A phenylalanine on a loop, just past the end of a helix, sits at the heart of this binding site, ringed by side chains of the nanobody. It belongs to our target, a DUF739 family protein from Bacillota. Every structure and outcome here is a computed prediction, and real binding may differ.

Target sequence: MNYVYDYSRFRGDIKAKFKTECNFSRAMGFTSQNSLSDRFNGKVAWRQDEMKKACELLEQPLEMVKTYFFTYVVRK

Starting nanobody: QVQLQESGGGLVQAGGSLRLSCAASGNTSSIDWMGWYRQAPGKEREFVAAISRDGLTFYADSVKGRFTISRDNAKNTVYLQMNSLKPEDTAVYYCASVLQPYWGQGTQVTVSS

Numbering runs sequentially along each chain, without an antibody scheme. That phenylalanine is target Phe70, and the binder meets it with Trp33, Phe47, Ala50, Phe58 and Val98. Nearby, binder Asp32, Ser52 and Asp54 hydrogen-bond to target Gln48. Each trial alters the binder and is compared with the reference, the best design so far.

## Trial 1: F58M and Q100F

Do F58M and Q100F undermine what the reference already does well?

Prediction: Yes, they undermine it. In the binder's CDR2, Phe58 lies against target Leu62, Val65 and Phe70, while CDR3 Gln100 only grazes target Tyr5 and Ala45. The variant cannot be placed reliably, and neither replacement can be blamed alone.

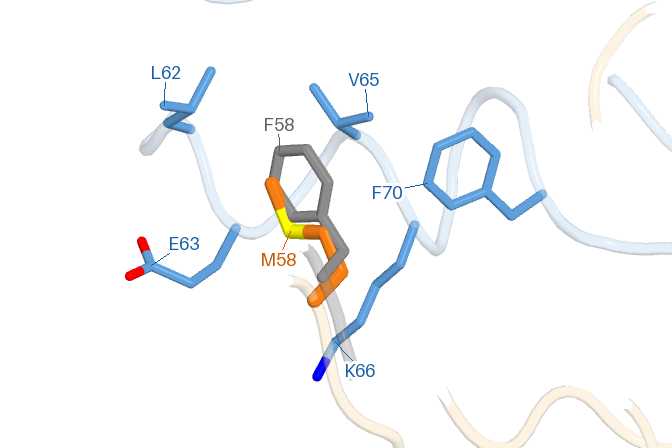
F58M, with the old side chain gray, the new one orange, and target residues including Leu62, Val65 and Phe70 blue. Only one of the repeated predictions is pictured each time, with dashes for its possible hydrogen bonds; a bond that most other predictions lack is treated as absent in the text.

## Trial 2: D32N

Would you keep the D32N variant or drop it?

Prediction: Drop it; modelled binding suffers. Binder Asp32, in CDR1, hydrogen-bonds to the backbone of target Gln48. Asparagine is similar in size but neutral, so the charge may matter, though the variant's contacts are uncertain.

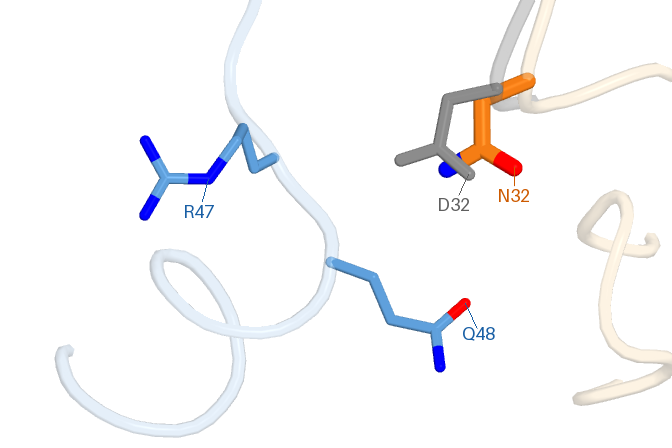
D32N beside target Arg47 and Gln48.

## Trial 3: D32S and S52R

Is the variant with D32S and S52R a weaker or stronger partner for the target?

Prediction: Far weaker, it appears. Both original residues hydrogen-bond to target Gln48. Serine might fall short of it, or the long arginine in CDR2 might crowd it, but no dependable complex emerges to tell us.

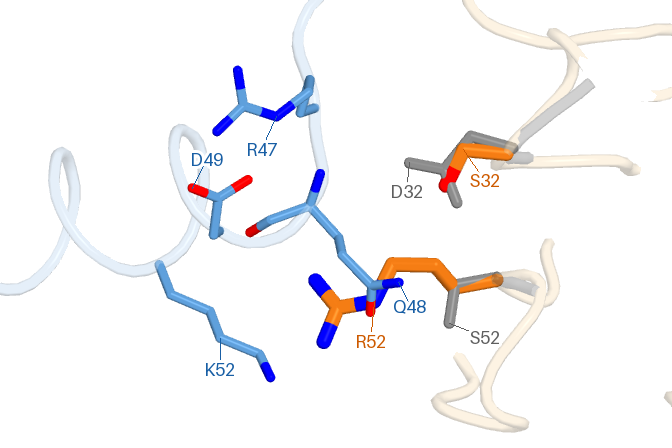
S52R and D32S, overlaid on the earlier design's pose, near target Arg47, Gln48, Asp49 and Lys52.

## Trial 4: L56F and Q100N

Is binding worse or better with L56F and Q100N?

Prediction: Worse. Binder Leu56, in CDR2, brushes target Gln48, Lys52 and Leu62, and binder Gln100 is similarly peripheral. Such light contacts do not explain the loss, and the variant's placement is unresolved.

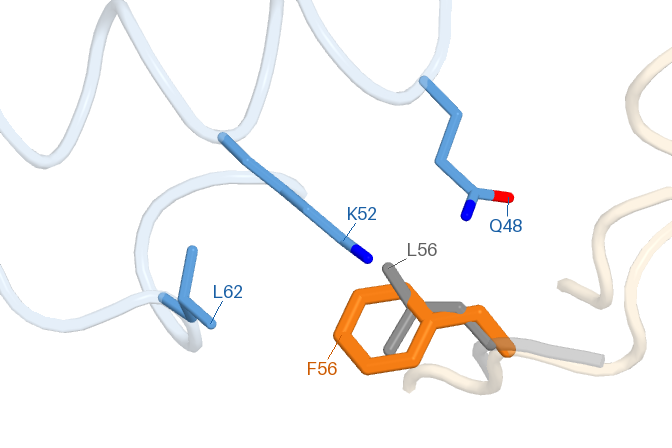
L56F near target Gln48, Lys52 and Leu62.

## Trial 5: V98I

Is there any binding penalty from V98I?

Prediction: None; a bonus is expected. At this CDR3 position, valine and isoleucine both rest against target Tyr5 and Phe70. Isoleucine keeps the branched shape and adds a carbon, which probably fills the space by those rings more snugly. V98I joins the reference.

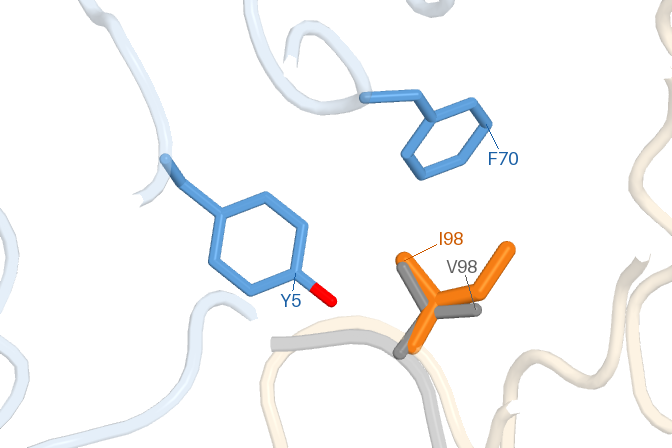
V98I with target Tyr5 and Phe70.

## Trial 6: P101G

Would the P101G variant bind better or worse than the reference?

Prediction: Neither; about the same. Neither rigid proline nor flexible glycine makes lasting contact with the target from this CDR3 position, which may explain the indifference. The reference keeps proline.

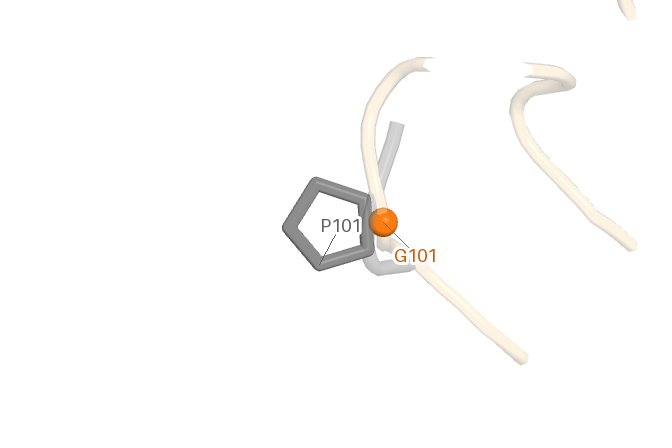
P101G, with no target residue close enough to draw.

## Trial 7: W33F and L56G

Do W33F and L56G undercut the reference's hold on the target?

Prediction: Yes, severely. Binder Trp33, in CDR1, covers target Gln48, Met51 and Phe70, and binder Leu56 now leans on target Leu62. Both replacements remove nonpolar surface, but their effects cannot be separated, and the variant has no trustworthy bound arrangement.

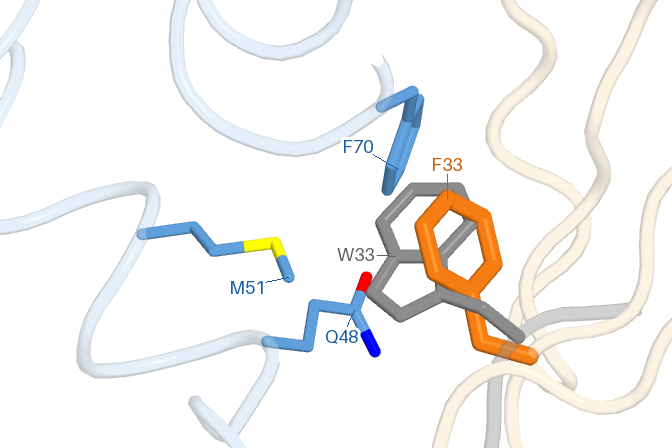
W33F, overlaid on the earlier design's pose, with target Gln48, Met51 and Phe70.

## Trial 8: L56Y

Should we keep L56Y or drop it?

Prediction: Drop it; computed binding suffers badly. Tyrosine touches target Leu62 just as leucine does, so the contacts do not explain the drop. Phenylalanine here is also part of a losing variant, which hints that a ring fits poorly.

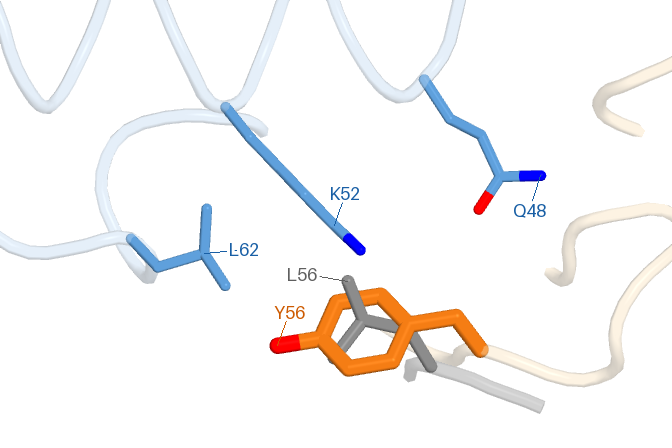
L56Y near target Gln48, Lys52 and Leu62.

## Trial 9: D54N and F58Y

Do D54N and F58Y make a weaker or stronger partner?

Prediction: Much weaker, it appears. In the reference's CDR2, Asp54 hydrogen-bonds to target Gln48, and Phe58 nestles against target Leu62, Glu63, Val65 and Phe70. One replacement removes a charge and the other adds a hydroxyl. Either could be responsible, and the new contacts are uncertain.

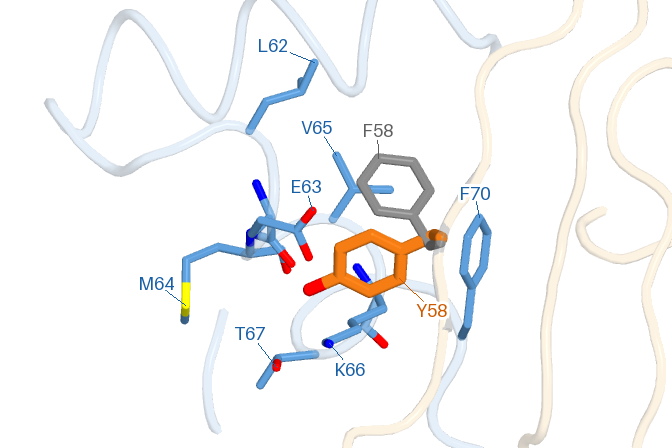
F58Y, overlaid on the earlier design's pose, among target residues including Leu62, Glu63, Val65 and Phe70.

## Trial 10: D54Q and F58V

With D54Q and F58V, is binding worse or better?

Prediction: Far worse. Glutamine lengthens and neutralizes a hydrogen-bond partner of target Gln48, while valine probably cannot span the patch from target Leu62 to Phe70 as a ring does. Without a reliable complex, both explanations remain guesses.

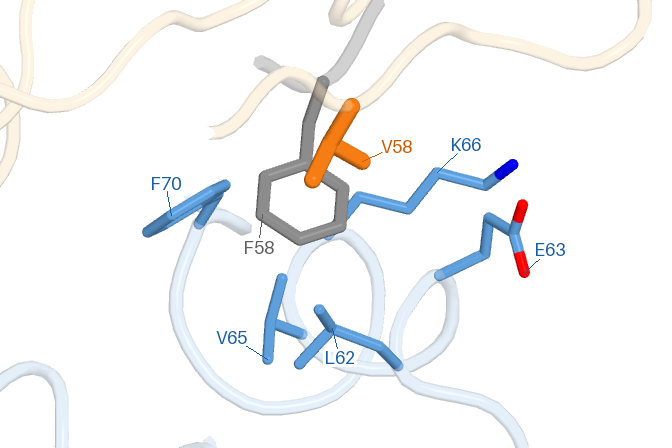
F58V facing target Leu62, Glu63, Val65, Lys66 and Phe70.

## Trial 11: D32T and L99F

Do D32T and L99F carry any binding penalty?

Prediction: Yes, a penalty. Binder Leu99, in CDR3, sits against target Tyr5 and Trp46, its backbone hydrogen-bonded to that tyrosine. Phenylalanine keeps all this and also reaches target Ala45, Met51, Phe69 and Phe70. But binder Thr32 lacks the bond to the target's Gln48 backbone, and binder Asp54 loses its bond to Gln48, among other shifts. The added packing seems not to compensate.

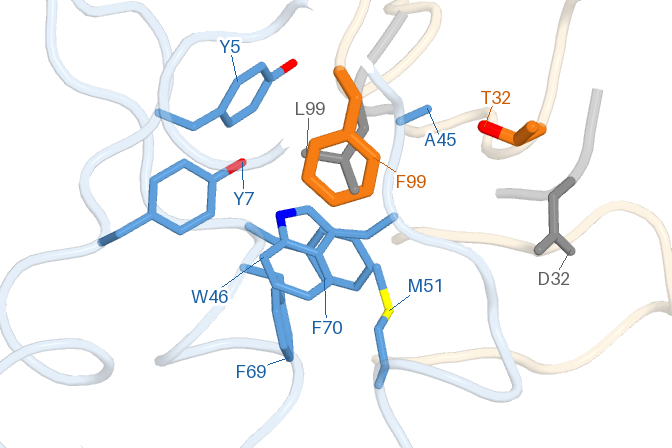
L99F and D32T, with target residues including Tyr5, Trp46, Met51 and Phe70.

## Trial 12: D32P

Would D32P bind the target better or worse than the reference?

Prediction: Worse than the reference. Proline's side chain cannot make aspartate's hydrogen bond to the backbone of target Gln48, and it finds no steady contact in exchange. That lost polar link is a plausible cause.

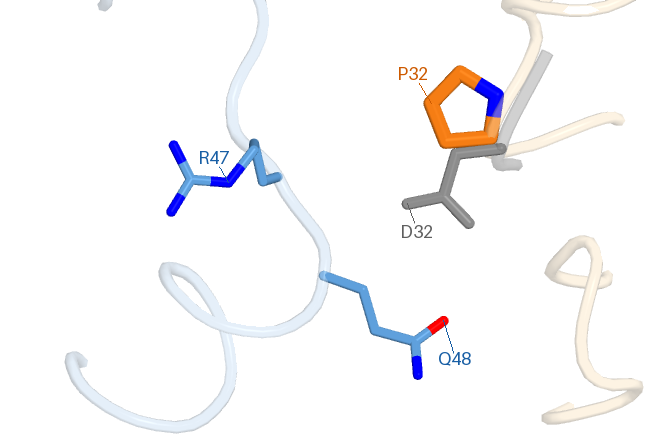
D32P beside target Arg47 and Gln48.

## Trial 13: L99P and Q100R

Do L99P and Q100R undermine what the reference does well?

Prediction: Yes, and by a lot. Binder Pro99 keeps the backbone hydrogen bond and packing with target Tyr5, but trades target Trp46 for Ala45. Binder Arg100, like the glutamine before it, only skims the surface. Farther off, binder Gln39 loses its hydrogen bond to target Tyr3, suggesting that the altered CDR3 shifts the whole fit.

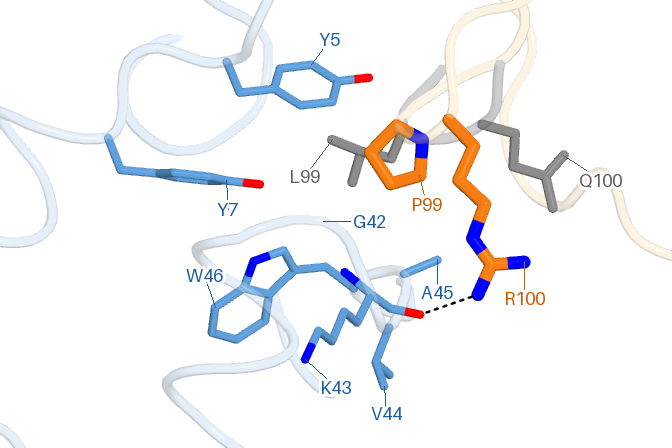
L99P and Q100R near target residues including Tyr5, Gly42, Ala45 and Trp46.

## Trial 14: F58Y

Would you keep or drop F58Y on its own?

Prediction: Drop it; expected binding falls sharply. A single hydroxyl is added to the ring lying against target Leu62, Glu63, Val65 and Phe70, and the variant no longer settles convincingly. This largely nonpolar patch probably offers the hydroxyl too little room or no hydrogen-bond partner.

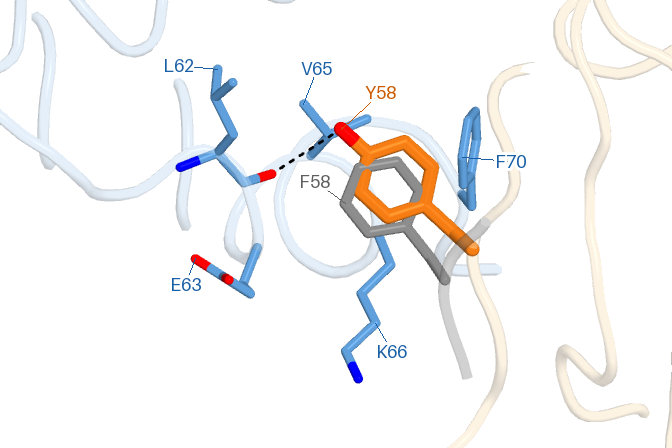
F58Y beside target Leu62, Glu63, Val65, Lys66 and Phe70.

## Trial 15: W33I and S52L

Is the variant with W33I and S52L a weaker or stronger partner?

Prediction: Stronger, it appears. Binder Ile33 keeps tryptophan's contacts with target Met51 and Phe70 but leaves Gln48, which binder Leu52 now presses against in place of serine's hydrogen bond. Target Arg47 gains a salt bridge with binder Asp32 and a hydrogen bond with the backbone of binder Ser30. In exchange, the binder's Asp54 side chain releases target Gln48, and binder Leu56 and Phe58 leave target Leu62.

Shrinking one side chain while enlarging its neighbour may let CDR1 settle closer, though neither replacement earns the credit alone. Both join V98I in the reference.

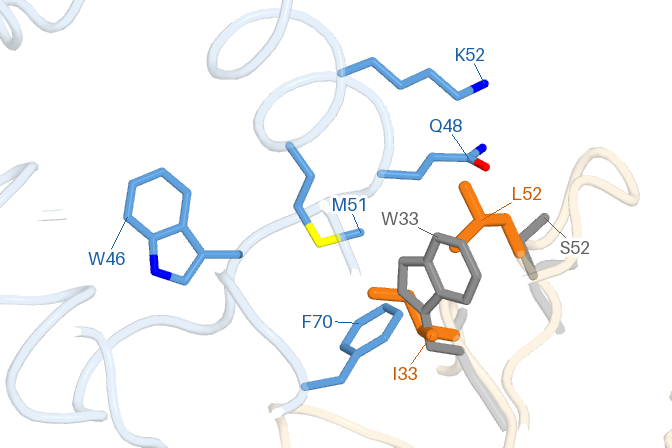
W33I and S52L with target Trp46, Gln48, Met51, Lys52 and Phe70.

## Trial 16: L99Y

Is binding to the target worse or better with L99Y?

Prediction: Much worse. Tyrosine packs more widely than leucine and hydrogen-bonds to target Tyr7 and the backbone of target Phe69. Yet its own backbone bond to target Tyr5 is lost, as are CDR1's links to target Arg47. The larger ring seems to win its contacts at the expense of more valuable ones.

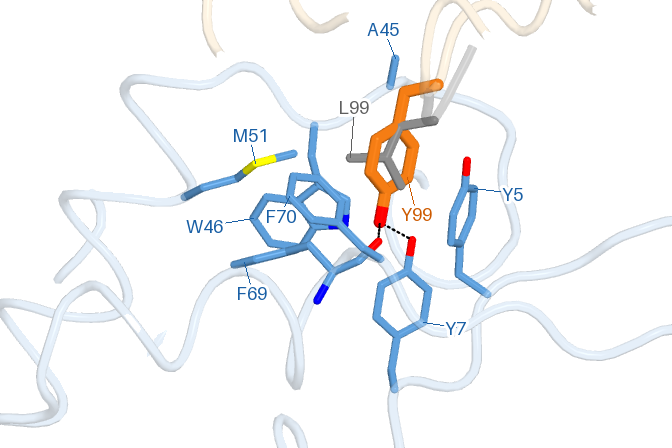
L99Y among target residues including Tyr5, Tyr7, Trp46 and Phe69.

## Trial 17: L52H and L99F

Any binding penalty from L52H and L99F?

Prediction: Yes, a heavy one. Rings replace the leucine that meets target Gln48 and the leucine that meets target Tyr5 and Trp46. They may be harder to accommodate, but the variant's position is too uncertain to show which matters.

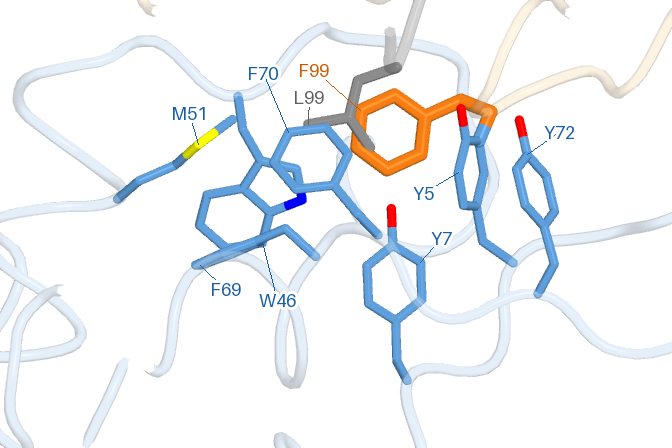
L99F among target residues including Tyr5, Trp46, Met51 and Phe70.

## Trial 18: L52Q and F58L

Would a variant with L52Q and F58L bind better or worse than the reference?

Prediction: Far worse than the reference. Binder Leu52, against target Gln48, turns polar. Binder Phe58, now against target Glu63, Val65, Lys66 and Phe70, loses its ring. Either could loosen the packing, though no credible complex is available to check.

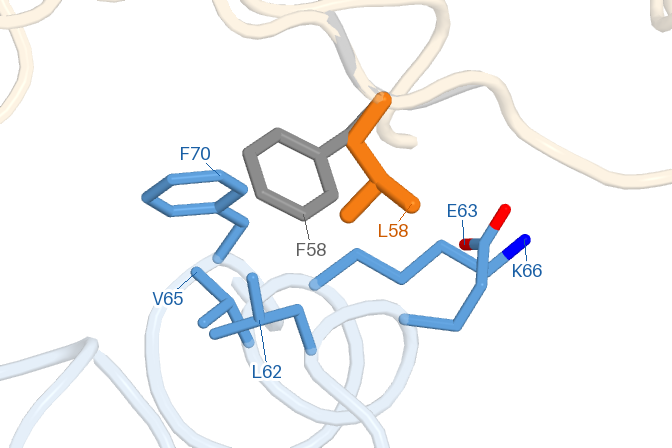
F58L, overlaid on the earlier design's pose, with target Leu62, Glu63, Val65, Lys66 and Phe70.

## Trial 19: F58Y

With binder Ile33 and Leu52 in place, does F58Y undermine the reference?

Prediction: Yes, greatly. Phenylalanine fits against target Glu63, Val65, Lys66 and Phe70, whereas the tyrosine variant again lacks a well-defined placement. The remodelled interface seems no more welcoming to the hydroxyl.

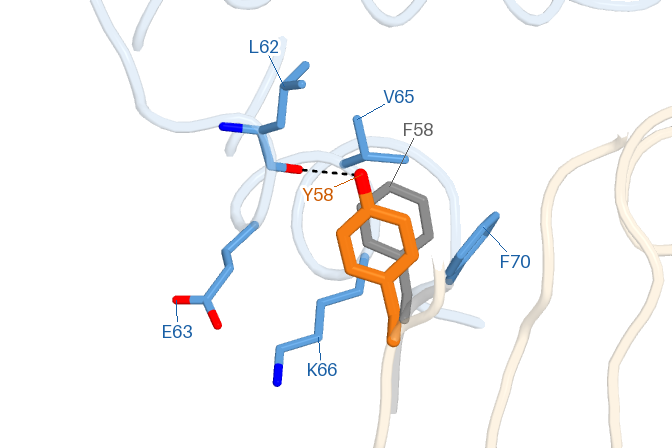
F58Y near target Leu62, Glu63, Val65, Lys66 and Phe70.

## What does this target want?

The best design carries W33I, S52L and V98I. It is predicted to bind far better than the start, with moderate confidence in its modelled interface.

Final sequence: QVQLQESGGGLVQAGGSLRLSCAASGNTSSIDIMGWYRQAPGKEREFVAAILRDGLTFYADSVKGRFTISRDNAKNTVYLQMNSLKPEDTAVYYCASILQPYWGQGTQVTVSS

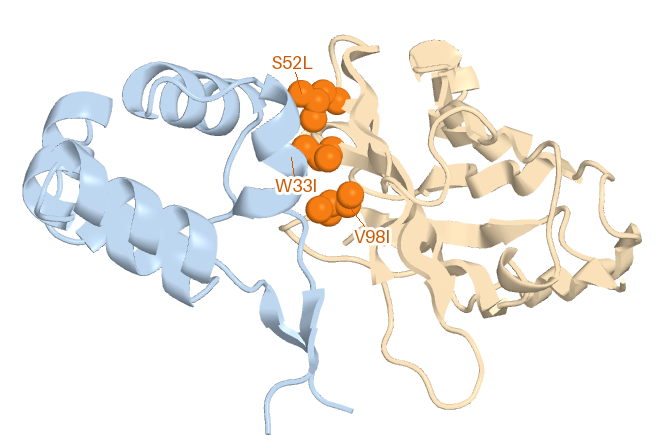
The whole final complex, with the target pale blue, the binder pale orange, and the side chains changed by W33I, S52L and V98I as orange spheres.

The predictions favor a closely fitted nonpolar cradle for target Phe70, built from binder Ile33, Phe47, Ala50, Phe58 and Ile98. Isoleucine at binder position 98 helps by itself, while Ile33 is supported only together with Leu52, which covers target Gln48. They also favor keeping binder Leu99 against target Tyr5 and Trp46, with its backbone hydrogen bond intact.

Around that core, they favor aspartate at binder position 32, pairing with target Arg47 and the Gln48 backbone. Binder Asp54 forms a salt bridge with target Lys52, though it is never changed alone. The framework contributes contacts that no trial tests directly, including salt bridges from binder Asp61 to target Lys66 and from binder Lys64 to target Glu63.

In the binder, the predictions argue against tyrosine at 56, 58 or 99 and against asparagine or proline at 32, each of which loses on its own. Smaller side chains at 58 and phenylalanine or proline at 99 are suspect too, though tried only in pairs. Above all, they favor keeping phenylalanine at 58 and adjusting aliphatic side chains nearby, without adding bulk that costs the surrounding hydrogen bonds and salt bridges.